The site on this DUF5678 domain-containing protein from Leptolyngbya poses a problem of mixed chemistry. Nonpolar side chains lie among acidic and basic residues and exposed backbone, so a binder must cover hydrophobic surface without leaving polar groups buried and unpaired. The binder here is an antibody Fv.

Target sequence: MNTDVQTLAKIMEEDDRWLSDHFDELIDRYPGKIVAIKNSQLVGVGDSAAEVCRPFREAGDKVMPLVVAIPSATEWDNLWI

Starting Fv: VH: DVQLQESGPGLVKPSQSLSLTCSVTGYSLSRPSYWNWIRQFPGNKLEWMGYIFSNGKTGYNPSLKNRVSITRDTSKNQFFLKLNSVTAEDTARYYCTRGNFVFDYWGQGTLVTVSA VL: DIVMTQSQKFMSTSVGDRVSITCKASQNIDTDLAWYQQKPGQSPKLLIYSADSRYTGVPDRFTGSGSGTDFTLTINNMKSEDLADYFCQQYSGLPYTFGAGTKLELK

Modelled complex:
Amino acid sequence: MNTDVQTLAKIMEEDDRWLSDHFDELIDRYPGKIVAIKNSQLVGVGDSAAEVCRPFREAGDKVMPLVVAIPSATEWDNLWI
Amino acid sequence: DVQLQESGPGLVKPSQSLSLTCSVTGYSLSRPSYWNWIRQFPGNKLEWMGYIFSNGKTGYNPSLKNRVSITRDTSKNQFFLKLNSVTAEDTARYYCTRGNFVFDYWGQGTLVTVSA
Amino acid sequence: DIVMTQSQKFMSTSVGDRVSITCKASQNIDTDLAWYQQKPGQSPKLLIYSADSRYTGVPDRFTGSGSGTDFTLTINNMKSEDLADYFCQQYSGLPYTFGAGTKLELK
Repeated sequence: MNTDVQTLAKIMEEDDRWLSDHFDELIDRYPGKIVAIKNSQLVGVGDSAAEVCRPFREAGDKVMPLVVAIPSATEWDNLWI
Repeated sequence: DVQLQESGPGLVKPSQSLSLTCSVTGYSLSRPSYWNWIRQFPGNKLEWMGYIFSNGKTGYNPSLKNRVSITRDTSKNQFFLKLNSVTAEDTARYYCTRGNFVFDYWGQGTLVTVSA
Repeated sequence: DIVMTQSQKFMSTSVGDRVSITCKASQNIDTDLAWYQQKPGQSPKLLIYSADSRYTGVPDRFTGSGSGTDFTLTINNMKSEDLADYFCQQYSGLPYTFGAGTKLELK
């Protein structure tokens, strides 16, 4: 029926690949932050998933960005998400 | 694509440790991602137990902090659960999952019964 | 811990109906809410994240709504394959916590 499902799955895979390729930069620049990735770009940084998704929700987007918590050094041995 | 499968003993005696393995195919544990253990009790209640991140960092549910450990072996693409000092209340179906904040891939789950 | 309450343990419904399942958080979780479907003998499957975003491959008859403390999963034009347990999950604070579930049954 709908090629949109296959296209969305490919976009998600590409964003996951982008994350893998750039993670060292993200951990350097944004330790302890939450980042949003969309269309193979960093599109937000914040302190919660809701915060980084809000501009996309308010714009009416149907697909939220890939959201990831970036660990910090202070969370090494007693990490809570 | 990405598949997770739990394995380990289905029967554990009280006061012993339960040990489970999650085998992952279609995605490398070396890539940045969160790998979790979640259990489901009789009566369907779900409990997040903890995670291991690709760099080896862990985070645990404080209700289990002193009893639970999660480890990995990236060369085998596996991660593991150890739960110490089990009681009958630890009887549950144990799932391994992938996900940060939400859990998009789940194994089929393995039943662990704690009984004398 | 943030307590997630699904006050309806069971709901009876019919094919073609519109069904609404509710979930309440013990504190403001903004939009950090997901919904899962679990059919008998299967693992949970992610349906909705960020309160109202459908996960890849989820039919558009599933819609999520709400923010803050009150959330709803709505199934429009209920189908027999939608008979399952439904769970909400918050990810605003640690530990991640789930509602106790709502089972949809045929009348």

All structures are computed, and every effect on binding is a judgment drawn from how a structure prediction model rates the interface, not a measurement. Heavy- and light-chain residues carry the prefixes H: and L:, target residues carry none, and numbering runs sequentially along each chain instead of following an antibody scheme. Each trial is compared with the parent sequence, the best design up to that point.

Trial 1 combines H:Y51K, L:S53D and L:Y91S. In the parent sequence, H:Y51 in CDR-H2 has no persistent target contact, L:S53 in CDR-L2 grazes K62 and M64, and L:Y91 in CDR-L3 rests against A49. The predicted outcome is a large loss of binding, and the set is discarded. The variant cannot be placed reliably on the target. Removing the aromatic cover from A49 may contribute, but the three effects cannot be separated.

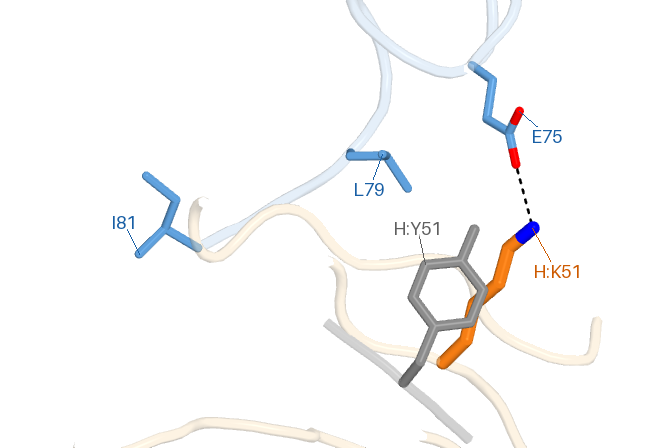
The H:Y51K site near E75, L79 and I81, with the old side chain in gray, the new one in orange and target residues in blue. Each close-up shows one of several predicted models, with close polar atoms joined by dashes; the text follows the consensus of the predictions, so the two can differ.

Trial 2 makes L:D32T in CDR-L1, where the aspartate lies against A50 and hydrogen-bonds to its backbone. Once it is introduced, the Fv is predicted to become a much weaker binder, and the parent sequence stands. No dependable bound structure emerges. A50 lies near the start of a helix, where free backbone NH groups suit a carboxylate, and a short, neutral threonine is probably a poor replacement.

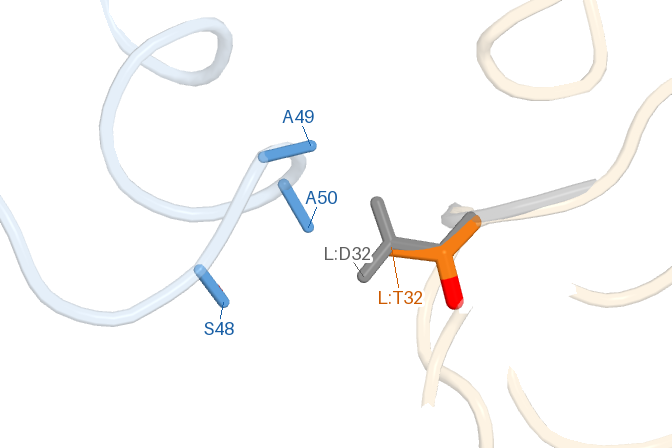
L:D32T with S48, A49 and A50, the variant superposed on the pose of the parent sequence.

Trial 3 makes L:S50E in CDR-L2, where the serine hydrogen-bonds to R57. With this substitution, predicted binding improves, and L:E50 is carried forward. The glutamate keeps a backbone hydrogen bond with R57, forms a salt bridge to it and packs against C53 and M64. The likely advantage is that its carboxylate complements the arginine while its methylene groups cover nonpolar surface beyond the reach of serine.

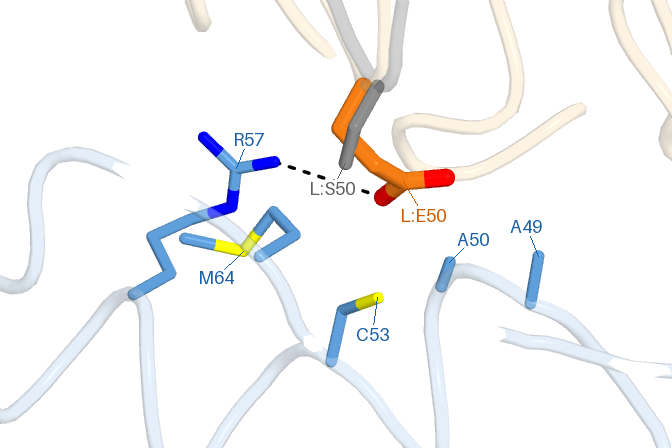
L:S50E with A49, A50, C53, R57 and M64.

Trial 4 pairs H:Y27V in CDR-H1 with L:D30L in CDR-L1. H:Y27 hydrogen-bonds to D16, while L:D30 touches A50 and forms a salt bridge with R54. The pair is predicted to be strongly unfavorable for binding and is dropped. The modelled placement is too uncertain to assign new contacts. Each substitution takes a polar partner from a charged target residue, and either or both could be responsible.

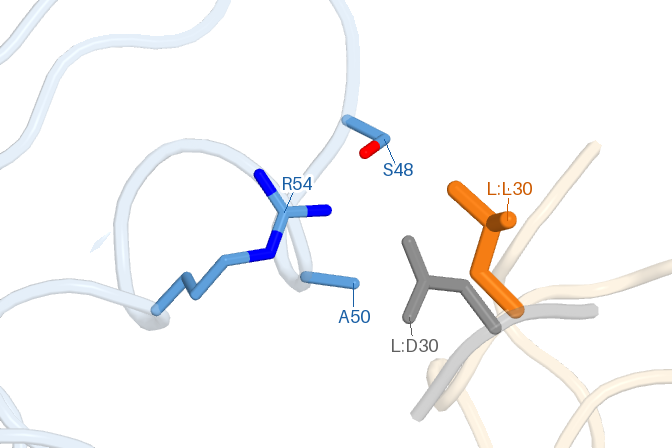
L:D30L with S48, A50 and R54.

Trial 5 makes H:N55W in CDR-H2, where the asparagine only brushes I27 and P71. The computed outcome is a large loss of binding, so the parent sequence is retained. The variant has no well-defined binding mode, and the slight contacts of the original residue do not explain the result.

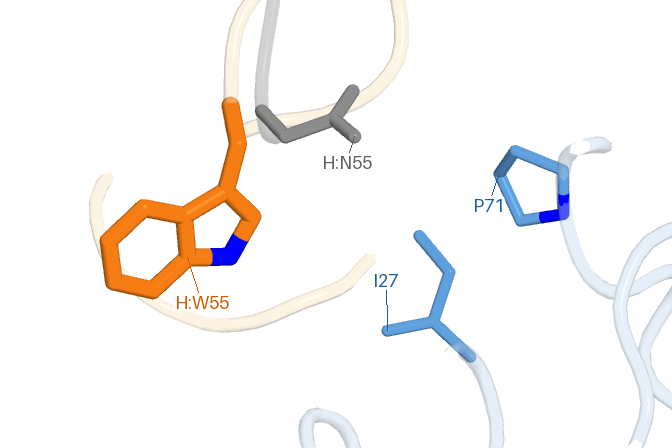
H:N55W with I27 and P71, the variant superposed on the pose of the parent sequence.

Trial 6 combines H:N55W with L:T56L in CDR-L2. H:N55 again lies at the fringe of I27 and P71, and L:T56 contacts V5 and L8. Once both are introduced, the Fv is predicted to become a much tighter binder, and both enter the parent sequence. H:W55 packs against F23 and W76, while L:L56 spans V5, L8, A9 and M12, a nonpolar face of the N-terminal helix that should suit leucine. Only L:T56L distinguishes this variant from that of trial 5, so the leucine may secure a binding mode in which the tryptophan can find its aromatic partners. Whether the tryptophan itself adds to the gain is unresolved.

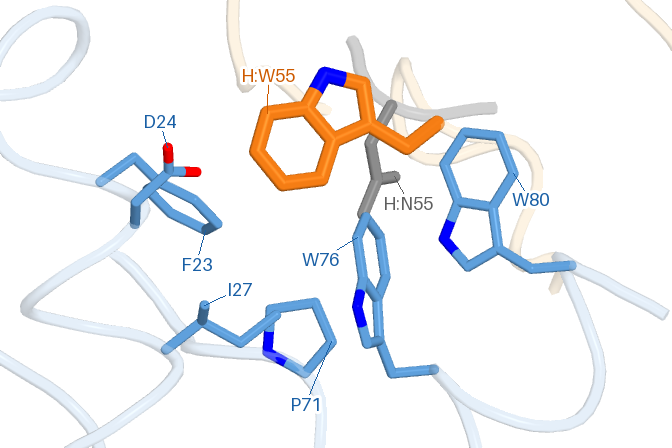
H:N55W with F23, D24, I27, P71, W76 and W80.

Trial 7 makes L:S53L, replacing the serine that skims K62 and M64. With this substitution, predicted binding declines, and the serine is kept. The leucine packs against M64, but framework residue L:Y49 loses its hydrogen bond to the M64 backbone and L:E50 loses its contact with that residue. The added bulk appears to displace more useful interactions made by its neighbors.

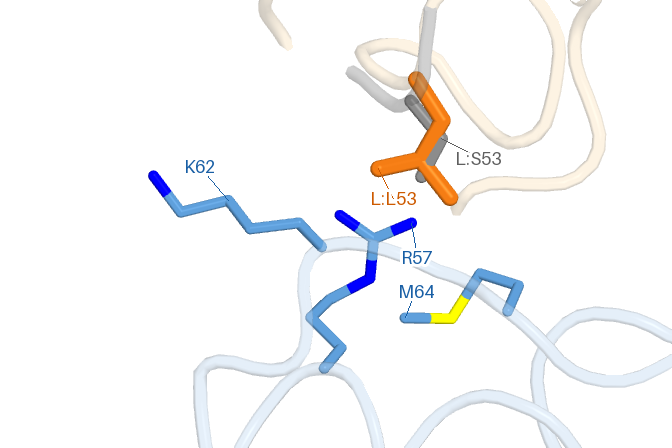
L:S53L with R57, K62 and M64.

Trial 8 combines H:K57P, H:V102Y and L:L94K. H:K57 in CDR-H2 lies against E75, whereas H:V102 in CDR-H3 and L:L94 in CDR-L3 make no lasting target contact. The set is predicted to be favorable for binding, and all three are carried forward. H:P57 packs against P71, E75, W76 and L79, H:Y102 just reaches V67, and L:K94 stays clear of the target. Elsewhere, H:Y51 gains a hydrogen bond to E75, H:W55 reaches I27 and H:Y34 reaches V68. A compact proline ring plausibly fits this largely nonpolar patch better than a flexible lysine, although its contribution is not isolated.

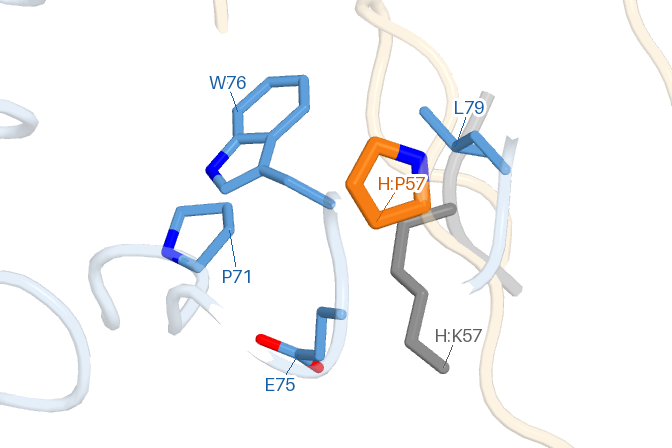
H:K57P with P71, E75, W76 and L79.

Trial 9 combines H:R31E, H:W55L and L:T31S. H:R31 in CDR-H1 forms a salt bridge with D16 and a hydrogen bond to S20, though it sits close to the like-charged R17. H:W55 covers F23, D24, I27 and W76, and L:T31 in CDR-L1 touches R57. The predicted outcome is a loss of binding, and none is kept. H:E31 retains only the bond to S20, H:L55 retains F23 and W76, and L:S31 still touches R57. H:R98 takes up a salt bridge with D16, but H:Y27 loses hold of that residue. Both the disruption around D16 and the smaller footprint at H:55 may contribute.

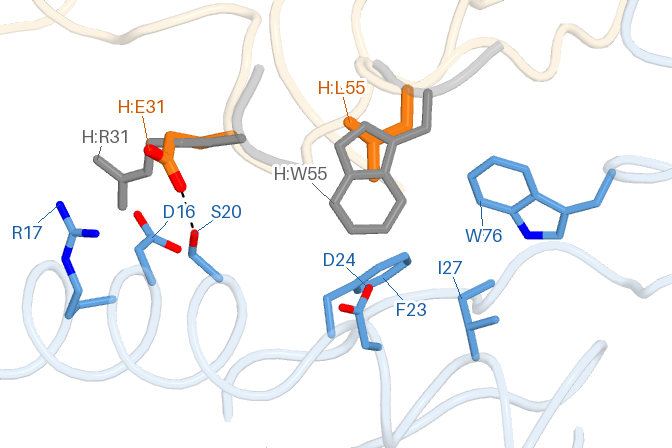
H:W55L and H:R31E with D16, R17, S20, F23, D24, I27 and W76.

Trial 10 makes H:R31G alone, removing the side chain that engages D16 and S20 beside R17. The Fv is predicted to become a weaker binder, so the arginine stays. Glycine has only marginal contact with S20. Again H:R98 pairs with D16 and H:P32 reaches L19, while H:Y27 disengages from D16 and H:Y34 from V68. The arginine thus seems to support neighboring contacts as well as its own, outweighing any repulsion from R17.

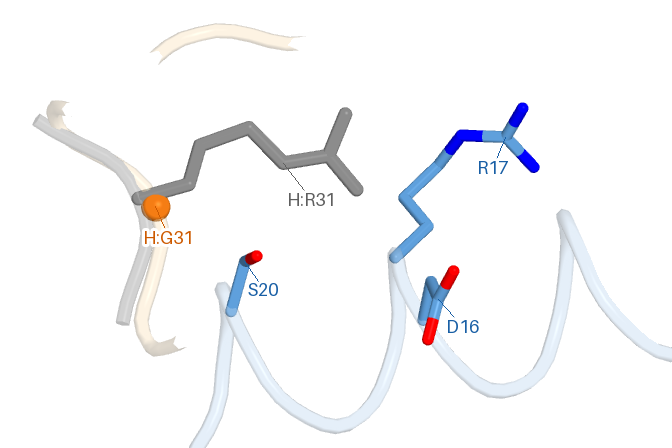
H:R31G with D16, R17 and S20.

Trial 11 makes L:D32E, lengthening the acid that contacts A50 and its backbone. With this substitution, predicted binding holds steady, and the parent sequence is unchanged. The glutamate hydrogen-bonds to S48 and to the backbone of A49 and A50, packing against both alanines. These gains may be offset by the loss of contacts from H:Y34 to V68, H:P57 to P71 and L:E50 to A49. Together with trial 2, this suggests that the carboxylate matters more than its exact reach.

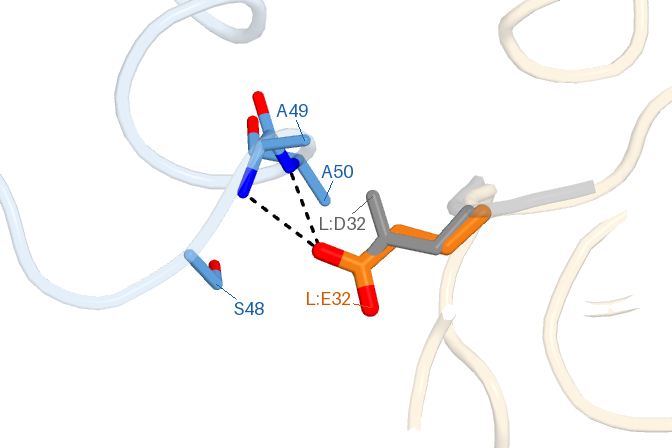
L:D32E with S48, A49 and A50.

Trial 12 makes the reversion L:L56T, replacing the leucine that covers V5, L8, A9 and M12. It is predicted to be unfavorable for binding, and the leucine remains. Threonine hydrogen-bonds to the V5 backbone but packs only against M12. This single change supports the inference from trial 6 that broad nonpolar coverage of the helix is valuable, apparently more so than a hydrogen bond.

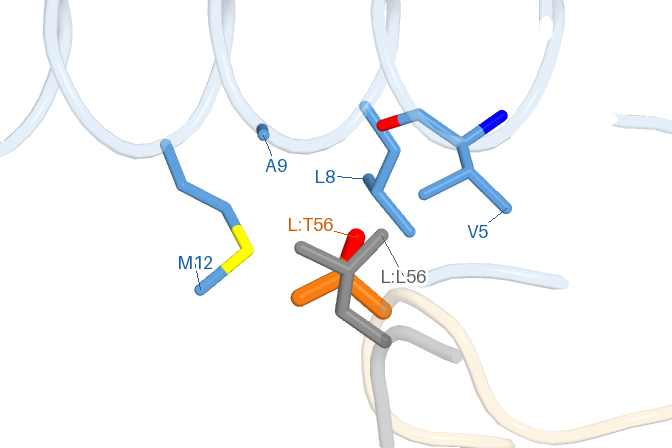
L:L56T with V5, L8, A9 and M12.

Trial 13 pairs L:D52L with L:Y55F, both in CDR-L2. L:D52 forms a salt bridge with R57, and L:Y55 rests on M12. The computed outcome is no real change in binding, and the pair is not adopted. L:L52 packs against R57 and L:F55 preserves the M12 contact. L:T31 gains a hydrogen bond to R57 as L:E50 loses its backbone bond to it. Unless the two effects cancel, the L:D52 charge and the L:Y55 hydroxyl both appear dispensable, perhaps because L:E50 still pairs with R57 and M12 needs only the ring.

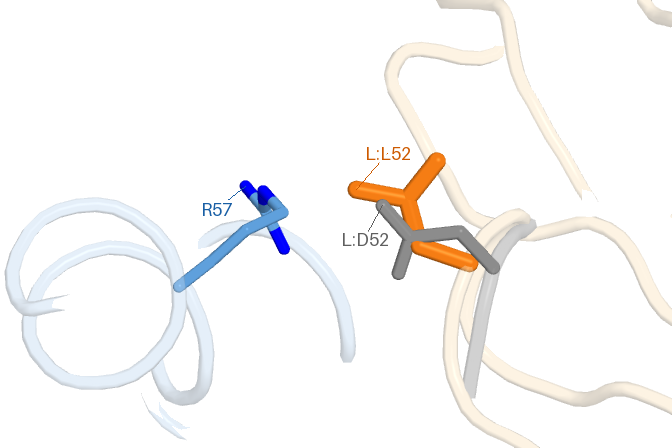
L:D52L with R57.

Trial 14 combines H:P32M, L:L56R and L:Y91D. H:P32 in CDR-H1 sits against S20 and F23, L:L56 covers the N-terminal helix, and L:Y91 contacts A49. Once these are introduced, the Fv is predicted to become a much weaker binder, and the set is rejected. No reliable complex is obtained. Two of the substitutions place charges against nonpolar surface and the other removes a loop-stiffening proline, so several causes are plausible.

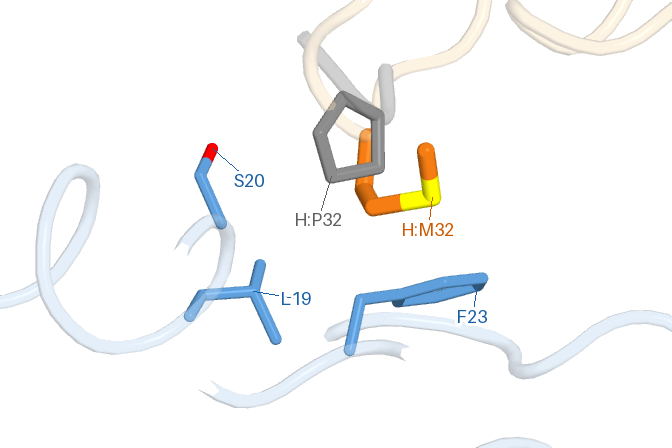
H:P32M with L19, S20 and F23.

Trial 15 pairs H:R31T with H:P32W. The arginine engages D16 and S20, and the proline contacts S20 and F23. With the pair in place, predicted binding declines, and the parent sequence stands. H:T31 only grazes S20, whereas H:W32 hydrogen-bonds to D16 and its backbone and packs against D16, L19, S20, F23, L66 and V68. This broad footprint probably fails to make up for the missing arginine, consistent with trials 9 and 10, though the tryptophan may carry a cost of its own.

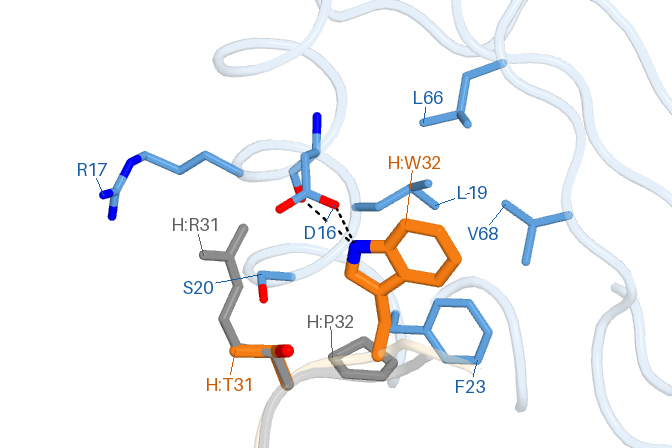
H:P32W and H:R31T with D16, R17, L19, S20, F23, L66 and V68.

Trial 16 combines H:Y51G, L:Y49R and L:S53D. H:Y51 hydrogen-bonds to E75, L:Y49 packs against M64 and bonds to its backbone, and L:S53 lightly touches K62 and M64. The set is predicted to be unfavorable for binding and is not retained. H:G51 has no stable contact, L:R49 merely brushes V63 and M64, and L:D53 lies against M64. H:F101 gains contact with A69 and L:K94 with W80, but H:W55 loses I27 and W76, and H:P57 loses P71. Removing the two tyrosines probably loosens separate parts of the interface, although no single substitution can be blamed.

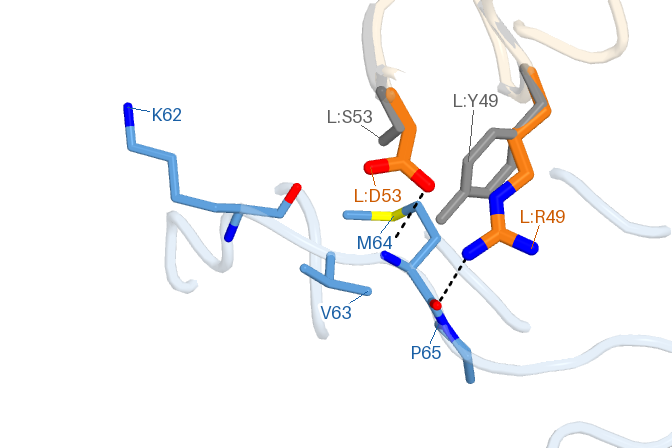
L:S53D and L:Y49R with K62, V63, M64 and P65.

The best design overall is that of trial 8, which carries H:N55W, H:K57P, H:V102Y, L:S50E, L:T56L and L:L94K. Its interface is modelled with confidence, and it is predicted to bind far better than the starting Fv.

Final Fv: VH: DVQLQESGPGLVKPSQSLSLTCSVTGYSLSRPSYWNWIRQFPGNKLEWMGYIFSWGPTGYNPSLKNRVSITRDTSKNQFFLKLNSVTAEDTARYYCTRGNFYFDYWGQGTLVTVSA VL: DIVMTQSQKFMSTSVGDRVSITCKASQNIDTDLAWYQQKPGQSPKLLIYEADSRYLGVPDRFTGSGSGTDFTLTINNMKSEDLADYFCQQYSGKPYTFGAGTKLELK

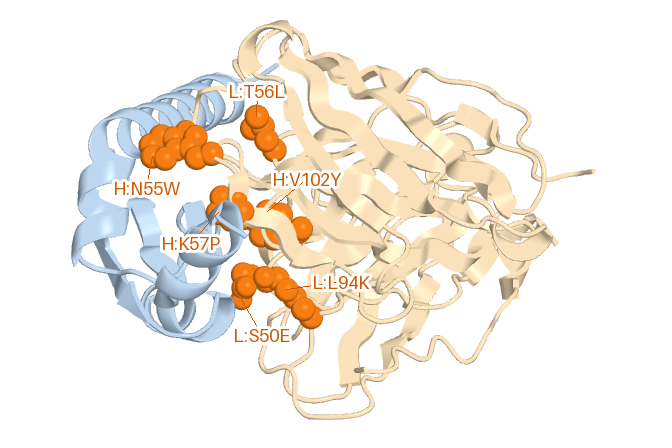
The final complex, with the target in pale blue, the Fv in pale orange and side chains that differ from the start as orange spheres.

The predictions favor a binder that covers the nonpolar patches of this target while pairing the polar groups between them. Single substitutions give the clearest support for leucine at L:56 against V5, L8, A9 and M12, glutamate at L:50 against R57, arginine at H:31 against D16 and S20, and a carboxylate at L:32 facing the A50 backbone. Combined substitutions suggest, less directly, tryptophan at H:55 and proline at H:57 for the surface formed by F23, I27, P71, W76 and L79. They also argue for retaining H:Y27 at D16, L:D30 at R54, L:Y49 at M64, H:Y51 at E75 and L:Y91 at A49. H:Y34, H:F53, H:N100 and H:F101 complete the modelled interface around V67 to P71 but are untested, while L:52 and L:55 appear to tolerate nonpolar replacements.

The predictions disfavor removing the charge at H:31 or L:32, placing a polar residue at L:56, and crowding M64 with leucine at L:53. A large aromatic residue at H:55 fares poorly in the earlier background without L:L56, and added contacts bring no predicted benefit where they displace those of neighboring residues.